Mutations in a nanobody designed against an HTH arsR-type domain-containing protein

The target was an HTH arsR-type domain-containing protein from candidate-phyla bacteria.

Target sequence: MKCTQKSDLESISNILTIVSQPNRLQIICLLNKGELCVCKITDALDLKQNLISHHLNLLKNIGLLNTRREGKNIFYSLDKATYKIFQKNIKNIFSL

Starting nanobody (numbered sequentially along the chain, not by an antibody scheme): EVQLVESGGGLVQAGGSLRLSCVASGILSSNIVMAWYRQPPGNERDWVATIIGTSKEYADSVKGRFTVSRDNAKNTLYLQMNSLEPEDTATYYCWDKSRQIWGQGTLVTVSS

Structure prediction before any mutation:
Amino acid sequence: MKCTQKSDLESISNILTIVSQPNRLQIICLLNKGELCVCKITDALDLKQNLISHHLNLLKNIGLLNTRREGKNIFYSLDKATYKIFQKNIKNIFSL
Amino acid sequence: EVQLVESGGGLVQAGGSLRLSCVASGILSSNIVMAWYRQPPGNERDWVATIIGTSKEYADSVKGRFTVSRDNAKNTLYLQMNSLEPEDTATYYCWDKSRQIWGQGTLVTVSS
Repeated sequence: MKCTQKSDLESISNILTIVSQPNRLQIICLLNKGELCVCKITDALDLKQNLISHHLNLLKNIGLLNTRREGKNIFYSLDKATYKIFQKNIKNIFSL
Repeated sequence: EVQLVESGGGLVQAGGSLRLSCVASGILSSNIVMAWYRQPPGNERDWVATIIGTSKEYADSVKGRFTVSRDNAKNTLYLQMNSLEPEDTATYYCWDKSRQIWGQGTLVTVSS
């Protein structure tokens, strides 16, 4: 008996592959408190902006991030629904 | 390029049911995050439901009444809406979050 359906295992595996990188984990950790602009994320990680933008794009493409534009600034936040689904699947797989 | 086309909207009396469909022109795989949003007249677009694989999340206002599902063989996302209330009146949009693509919307009007 499998602990979860194949389609859910495939989707969680895709998300895990993208989030396993330390800089991307750090971005997720920062965003748990609320939305941040790209400038704030760049300052917090002390990395070049093009590298931060690359990480943000990967996280957005798997559905974990929302964007909001305010003037020149782009704000990123965790998509609550996707993040909650990810958490539930992790809890199920790791019996947490 | 993927396009999304919603259908199934219409006029329904309070307490009634409707099933919305969203047909994608491209492949819907288990990795694609899909969602339903709605925009009540004169208001902002509100999140309704999200599905990835078979895992689902709902806005509190629709839990127990709405069910999101997908048929990947037909490249179709569904929203079954039961026990409709006048407050559910809105244009309903399908959202492919992974590809950042919206459908054009389908109007649902719930009369009291």

All structures and outcomes described here were predicted computationally, and none was tested by experiment.

Round 1. The starting nanobody served as the template and received p.Thr50Trp in CDR2, where the threonine had packed against target Ala81. With this mutation in place, the target was predicted to be engaged far more weakly than by the template. No reliable complex was obtained, so the contacts of the tryptophan could not be assessed. A large, rigid indole probably had too little room where a small side chain had rested against the target helix. The template was retained.

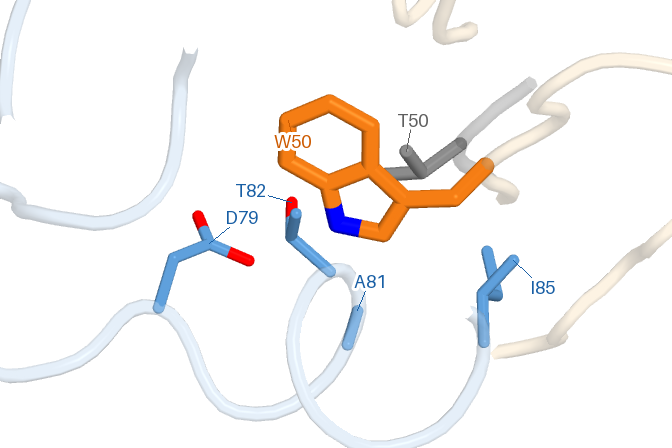
Binder p.Thr50Trp near target Asp79, Ala81, Thr82 and Ile85, with the old side chain in gray, the new one in orange and target residues in blue, as in all close-ups. Each close-up shows one of several predicted models, with close polar atoms joined by dashes; the discussion ignores those that don't recur across predictions.

Round 2. The mutation p.Ser55Asn replaced a CDR2 serine that hydrogen-bonded to target Asp8 through both backbone and side chain and lay against target Ile85. The predicted affinity of the variant came out behind that of the template. Asn55 kept a side-chain bond to Asp8 and the Ile85 contact, but its backbone bond was gone. Binder Asn31 exchanged its hydrogen bond to the backbone of target Ser11 for simple packing, and binder Thr54 gained packing on Asp8. The longer amide may have shifted the loop away from its best hydrogen-bonding geometry, and Ser55 was kept.

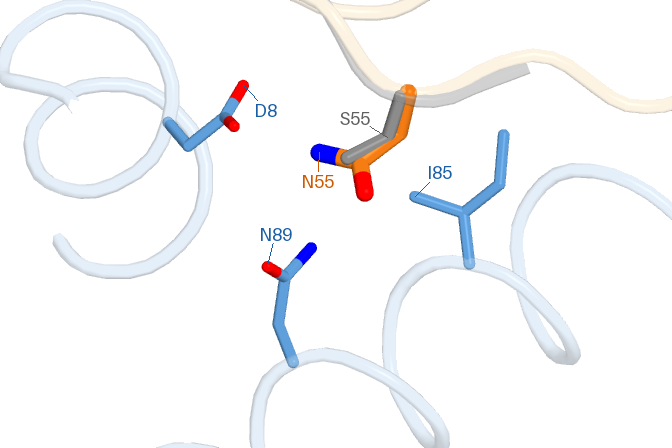
Binder p.Ser55Asn with target Asp8, Ile85 and Asn89.

Round 3. Adjacent CDR2 residues were changed by p.Ile52Tyr and p.Gly53Gln. The isoleucine had packed on target Ile85, while the glycine only grazed target Ser7 and Asp8. The modelled complex with this variant bound far less tightly than that with the template, and no dependable binding mode emerged. Both mutations added considerable bulk close to the target helices, making crowding a plausible cause, although their effects could not be separated. Neither was carried forward.

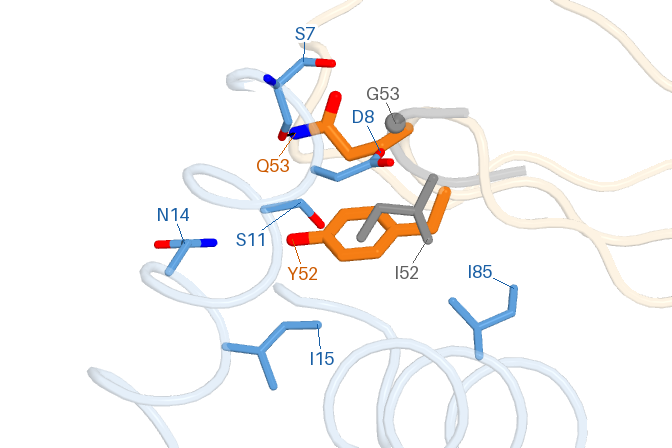
Binder p.Ile52Tyr and p.Gly53Gln with target Ser7, Asp8, Ser11, Asn14, Ile15 and Ile85.

Round 4. In CDR2, p.Gly53Ala was combined with p.Lys56Arg. The glycine had made marginal contact with target Ser7 and Asp8, as had the lysine with target Ile85 and Lys88. Under these mutations, the predicted affinity hardly moved. Ala53 packed on Ser7 and Asp8, and Arg56 stayed as peripheral as the lysine. Binder Ser30, however, lost its packing on Ser7 and its hydrogen bond to target Glu10, so the gain from the new methyl group may have been offset in CDR1. The template was unchanged.

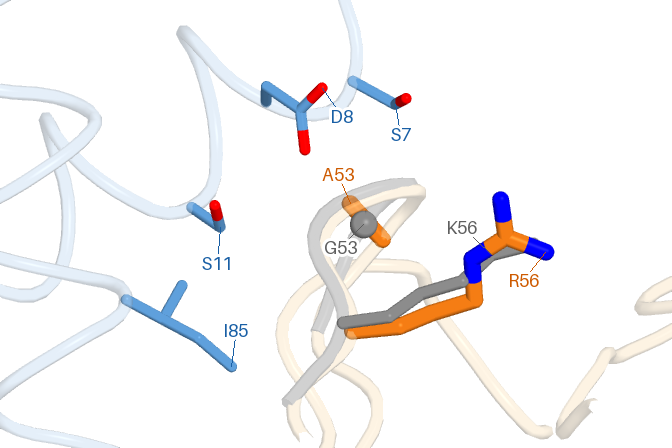
Binder p.Gly53Ala and p.Lys56Arg with target Ser7, Asp8, Ser11 and Ile85.

Round 5. The CDR2 isoleucine resting on target Ile85 was changed alone, by p.Ile52Thr. Predicted binding went down sharply relative to the template, and the variant could not be placed on the target with confidence. Threonine retains the branching of isoleucine but is shorter and carries a hydroxyl group. The result suggested that this site needed enough nonpolar surface to cover Ile85, and Ile52 was retained.

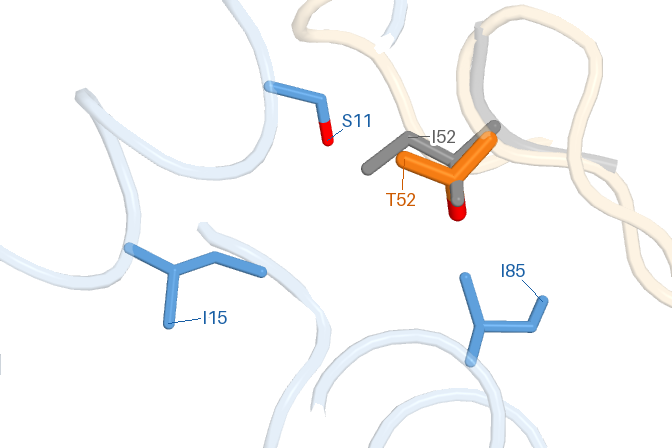
Binder p.Ile52Thr with target Ser11, Ile15 and Ile85.

Round 6. In CDR3, p.Ser98Val replaced a serine at the edge of contact with target Asn61. When this mutation was made, the binder was expected to bind about as well as the template. Val98 brushed Asn61 and target Ile62 without packing firmly on either. A small nonpolar group thus seemed to be tolerated while adding little, and it was not adopted.

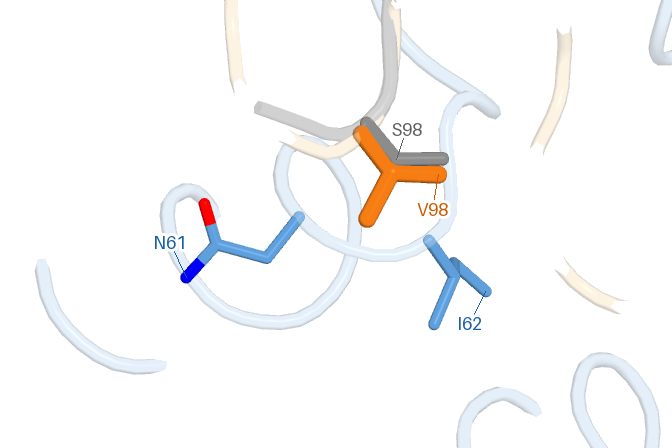
Binder p.Ser98Val with target Asn61 and Ile62.

Round 7. The CDR1 mutation p.Ser30Gly was paired with p.Glu57Tyr in CDR2. The serine had packed on target Ser7 and hydrogen-bonded to target Glu10. The glutamate had lain against target Ala81, Lys84 and Ile85, forming salt bridges with Lys84 and Lys88. With both mutations in place, predicted engagement of the target was much poorer than for the template, and no credible complex was found. Glycine has no hydroxyl to offer Glu10 and tyrosine has no charge to offer the lysines, so either loss could have contributed. Both mutations were discarded.

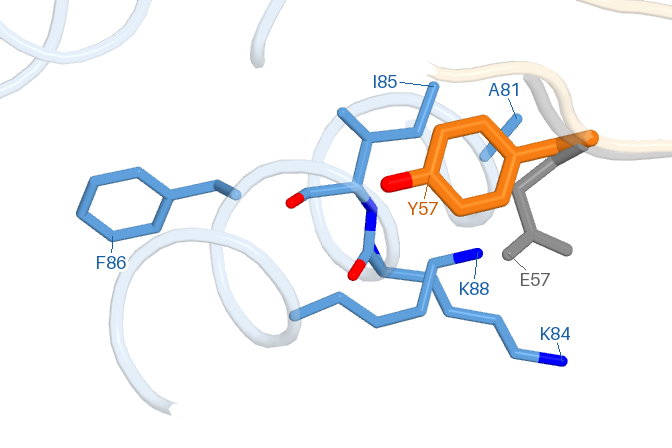
Binder p.Glu57Tyr, with the variant laid onto the earlier design's pose, beside target Ala81, Lys84, Ile85, Phe86 and Lys88.

Round 8. The mutations p.Ser55Gly and p.Glu57Asn altered the CDR2 serine that bonded to target Asp8 and the glutamate that paired with target Lys84 and Lys88. The computed affinity of this variant fell far behind that of the template, and its position on the target was uncertain. Glycine removed a hydroxyl and may have loosened the loop, while asparagine was shorter than glutamate and neutral. The loss could not be assigned to either alone, and the template stood.

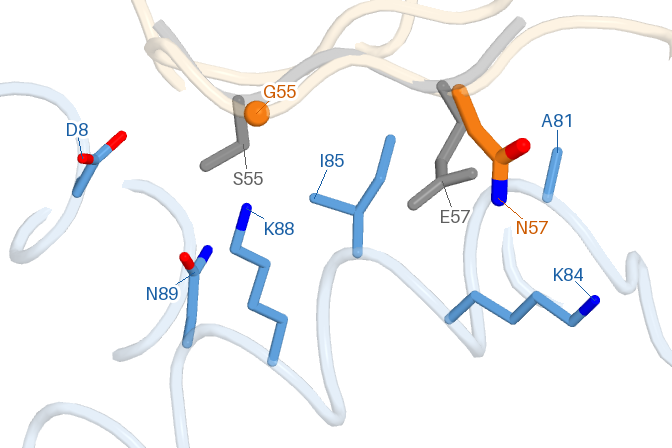
Binder p.Glu57Asn and p.Ser55Gly with target Asp8, Ala81, Lys84, Ile85, Lys88 and Asn89.

Round 9. The CDR3 serine that lightly touched target Asn61 was changed by p.Ser98Asp. The resulting complex was predicted to be much less tight than that of the template, with no well-defined binding geometry. Because the similarly sized valine had been tolerated, charge was a likelier cause than bulk. A carboxylate would be costly to bury near target Ile62 and the backbone carbonyls at the end of that helix. The mutation was dropped.

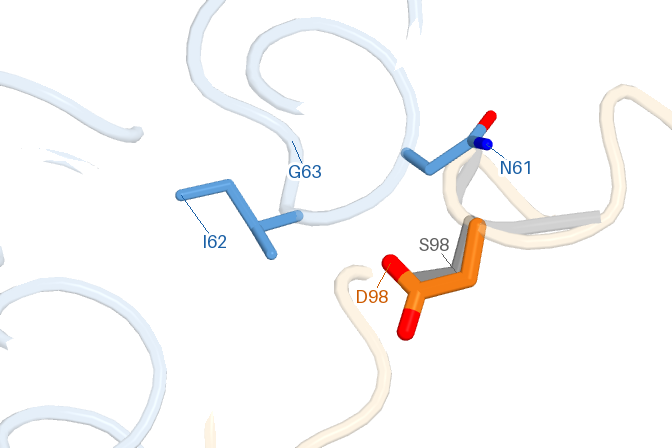
Binder p.Ser98Asp with target Asn61, Ile62 and Gly63.

Round 10. The single mutation p.Glu57Ser removed the CDR2 glutamate that packed along the target helix bearing Ala81 and Ile85 and paired with its Lys84 and Lys88. Under this change, the modelled affinity moved steeply downward from that of the template, and no trustworthy complex was produced. A short, neutral serine could supply neither the salt bridges nor the same packing. The need for Glu57 inferred here could also have accounted for rounds 7 and 8, and the glutamate was kept.

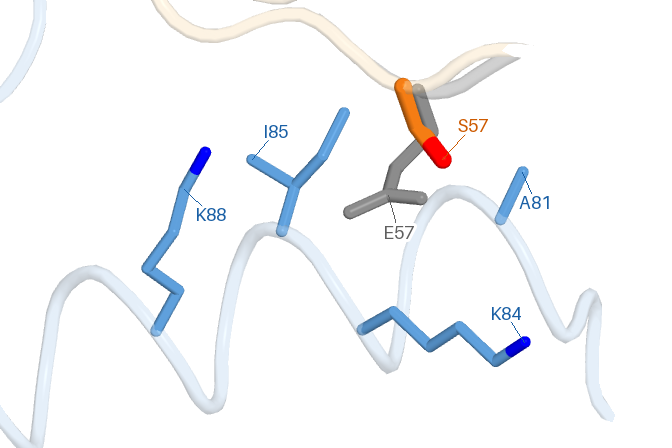
Binder p.Glu57Ser with target Ala81, Lys84, Ile85 and Lys88.

Round 11. Asparagines were introduced by p.Ser30Asn in CDR1 and p.Ser98Asn in CDR3. Ser30 had packed on target Ser7 and bonded to target Glu10, whereas Ser98 had scarcely reached target Asn61. Predicted binding went up relative to the template. Asn30 preserved the contacts of the serine, and Asn98 formed a hydrogen bond to the backbone of Asn61 and packed on target Ile62. Unlike aspartate, the neutral amide can donate a hydrogen bond to a carbonyl. The new contacts pointed to position 98, although neither mutation was tested alone. This variant became the template.

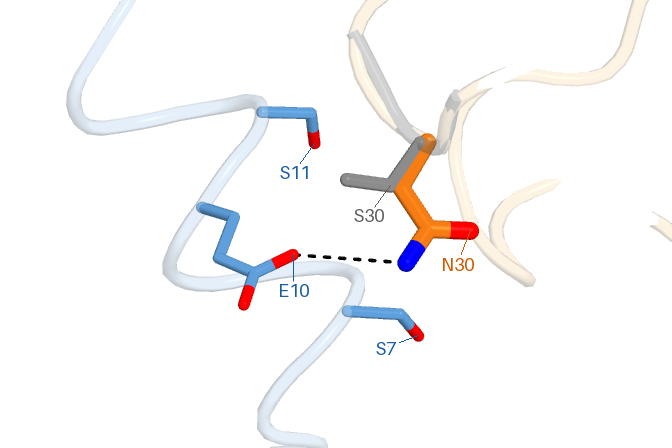
Binder p.Ser30Asn with target Ser7, Glu10 and Ser11.

Round 12. The mutation p.Val33Pro replaced a CDR1 valine in slight contact with target Ile62, Gly63 and Thr82. With proline introduced, the binder was expected to bind less well than the new template. Pro33 still skimmed Ile62 and Gly63 but no longer reached Thr82. Binder Gln100 gained packing on target Lys60, yet binder Asn30 lost its bond to target Glu10, Asn31 its packing on target Asn14, and Ser55 its backbone bond to target Asp8. Proline restricts the backbone and lacks an amide hydrogen, which may have disturbed the seating of both CDR1 and CDR2. Val33 was retained.

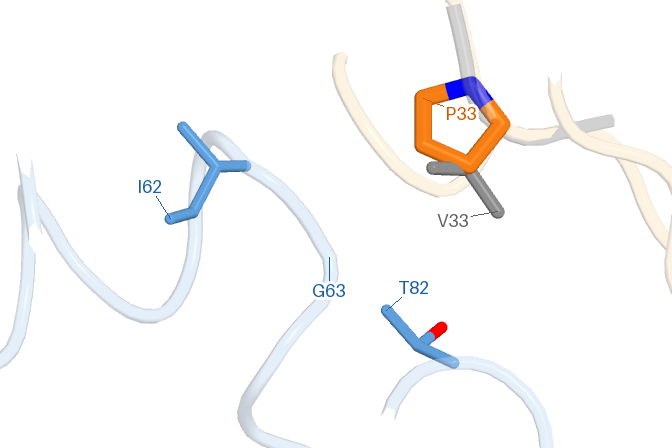
Binder p.Val33Pro with target Ile62, Gly63 and Thr82.

Round 13. The CDR2 mutation p.Thr54Ser was combined with p.Lys97Gln in CDR3. The threonine had bonded to target Asp8 through its backbone and side chain. The lysine had packed on target Gly63 and Asp79, formed a salt bridge with Asp79, and hydrogen-bonded to target Asn66 and the backbone of target Leu65. With these mutations in place, the target was predicted to be engaged better than by the template. Ser54 kept the Asp8 bonds and added backbone and side-chain bonds to target Ser7. Gln97 gave up the salt bridge, kept the other contacts and added a bond to the Gly63 backbone, while binder Asn31 lost its bond to the backbone of target Ser11. An amide that both donates and accepts hydrogen bonds may have suited the exposed backbone, and serine may have fitted more closely without the methyl group. Their contributions were not separated, and both entered the template.

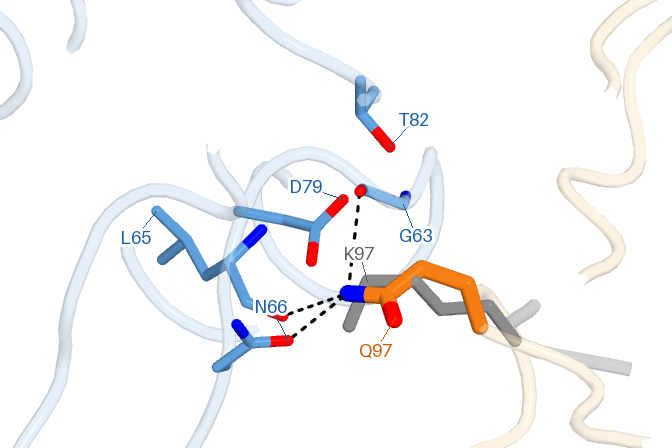
Binder p.Lys97Gln with target Gly63, Leu65, Asn66, Asp79 and Thr82.

Round 14. The mutation p.Ser54Ala removed the hydroxyl from the CDR2 residue whose backbone and side chain bonded to target Ser7 and Asp8. The predicted affinity of the variant came out roughly even with that of the template. Ala54 lost the side-chain bonds but maintained the backbone bonds to both residues, suggesting that the main chain did most of the work here. Ser54 remained in the template.

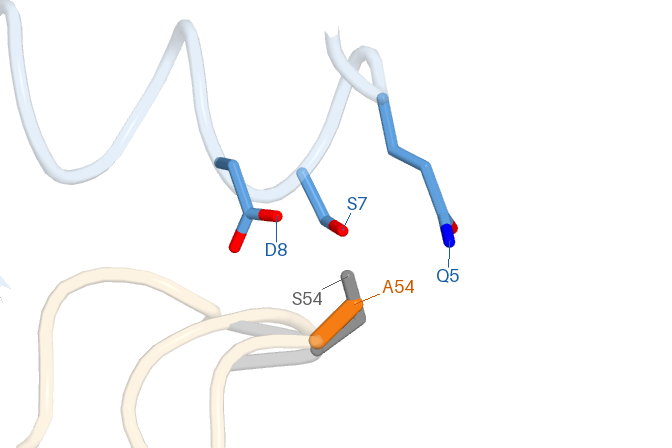
Binder p.Ser54Ala with target Gln5, Ser7 and Asp8.

Round 15. In CDR2, p.Lys56Leu was paired with p.Glu57Trp. The lysine had only grazed target Ile85, while the glutamate packed on target Lys84 and Ile85 and formed salt bridges with Lys84 and Lys88. The modelled complex bound far less tightly than that of the template, and no reliable orientation was found. An effect of the leucine could not be excluded, but loss of the carboxylate was the simplest explanation, consistent with every other replacement of Glu57. Neither mutation was kept.

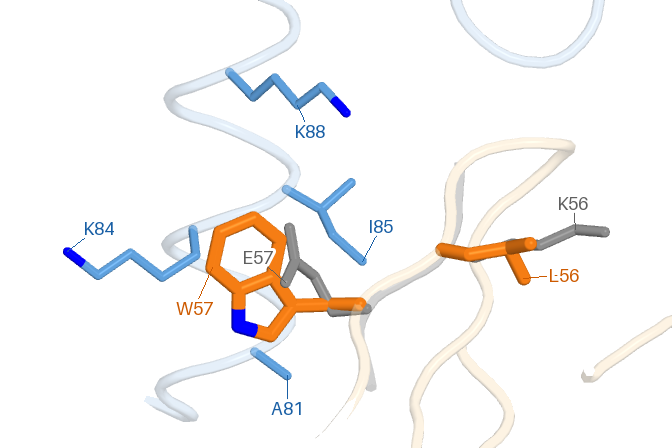
Binder p.Glu57Trp and p.Lys56Leu with target Ala81, Lys84, Ile85 and Lys88.

Round 16. The CDR2 mutation p.Ser54Ala was made together with p.Asn98Leu in CDR3. The serine had bonded to target Ser7 and Asp8, and the asparagine had bonded to the backbone of target Asn61 and packed on target Ile62. Under this pair, computed affinity dropped far below that of the template, leaving no convincing complex. As p.Ser54Ala alone had been about neutral, the leucine was probably responsible. It could not form the hydrogen bond, but neither could the tolerated valine of round 6, so its greater bulk or different shape probably mattered too. The template was retained.

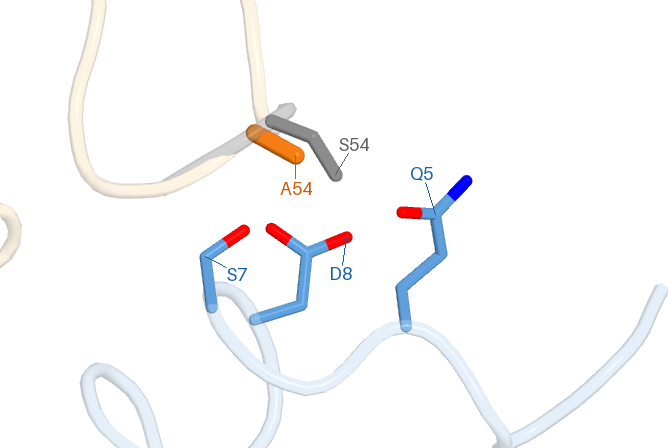
Binder p.Ser54Ala with target Gln5, Ser7 and Asp8.

Round 17. The mutation p.Ile52Leu replaced the CDR2 isoleucine, which in this template packed on target Thr82 and Ile85. Predicted binding rose above that of the template. Leu52 kept the Ile85 contact and reached target Ser11 in place of Thr82, against which binder Val33 now packed. Binder Ser54 lost its side-chain bond to target Asp8. Leucine has the size and nonpolar character of isoleucine but branches farther from the backbone, which probably fitted the space between the target helices better. The mutation was carried forward.

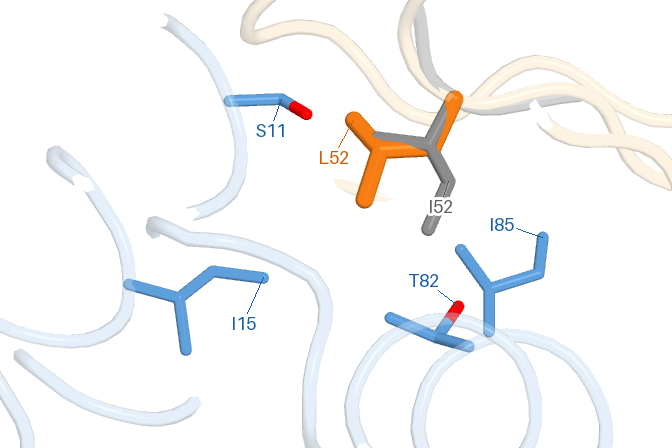
Binder p.Ile52Leu with target Ser11, Ile15, Thr82 and Ile85.

The round 17 variant was the best design overall. It carried p.Ser30Asn, p.Ile52Leu, p.Thr54Ser, p.Lys97Gln and p.Ser98Asn, had a confidently modelled interface, and was predicted to bind far better than the starting nanobody.

Final sequence: EVQLVESGGGLVQAGGSLRLSCVASGILSNNIVMAWYRQPPGNERDWVATILGSSKEYADSVKGRFTVSRDNAKNTLYLQMNSLEPEDTATYYCWDQNRQIWGQGTLVTVSS

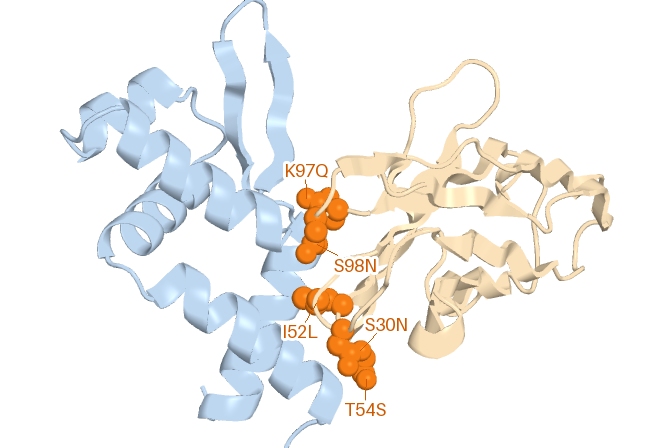
The whole final complex, with the target in pale blue, the binder in pale orange and side chains differing from the start as orange spheres.

The predictions favored a binder anchored by CDR2, with a glutamate at position 57 facing target Lys84 and Lys88 and a medium-sized aliphatic residue at 52, preferably leucine, against target Ser11 and Ile85. Small residues at binder positions 54 and 55 suited backbone hydrogen bonding around target Ser7 and Asp8, with serine preferred at 55 and the hydroxyl dispensable at 54. Binder Thr50 and framework Trp47 covered target Ala81. In CDR1, serine or asparagine at 30 reached target Glu10, Asn31 lay on target Asn14, and Val33 packed on target Thr82. In CDR3, neutral amides at 97 and 98 matched the target backbone at Asn61, Gly63 and Leu65, although each was introduced alongside another mutation. The predictions disfavored replacing binder Glu57, as well as tryptophan at 50, threonine at 52, the bulky Tyr52 and Gln53 pair, asparagine at 55, proline at 33, and aspartate or leucine at 98.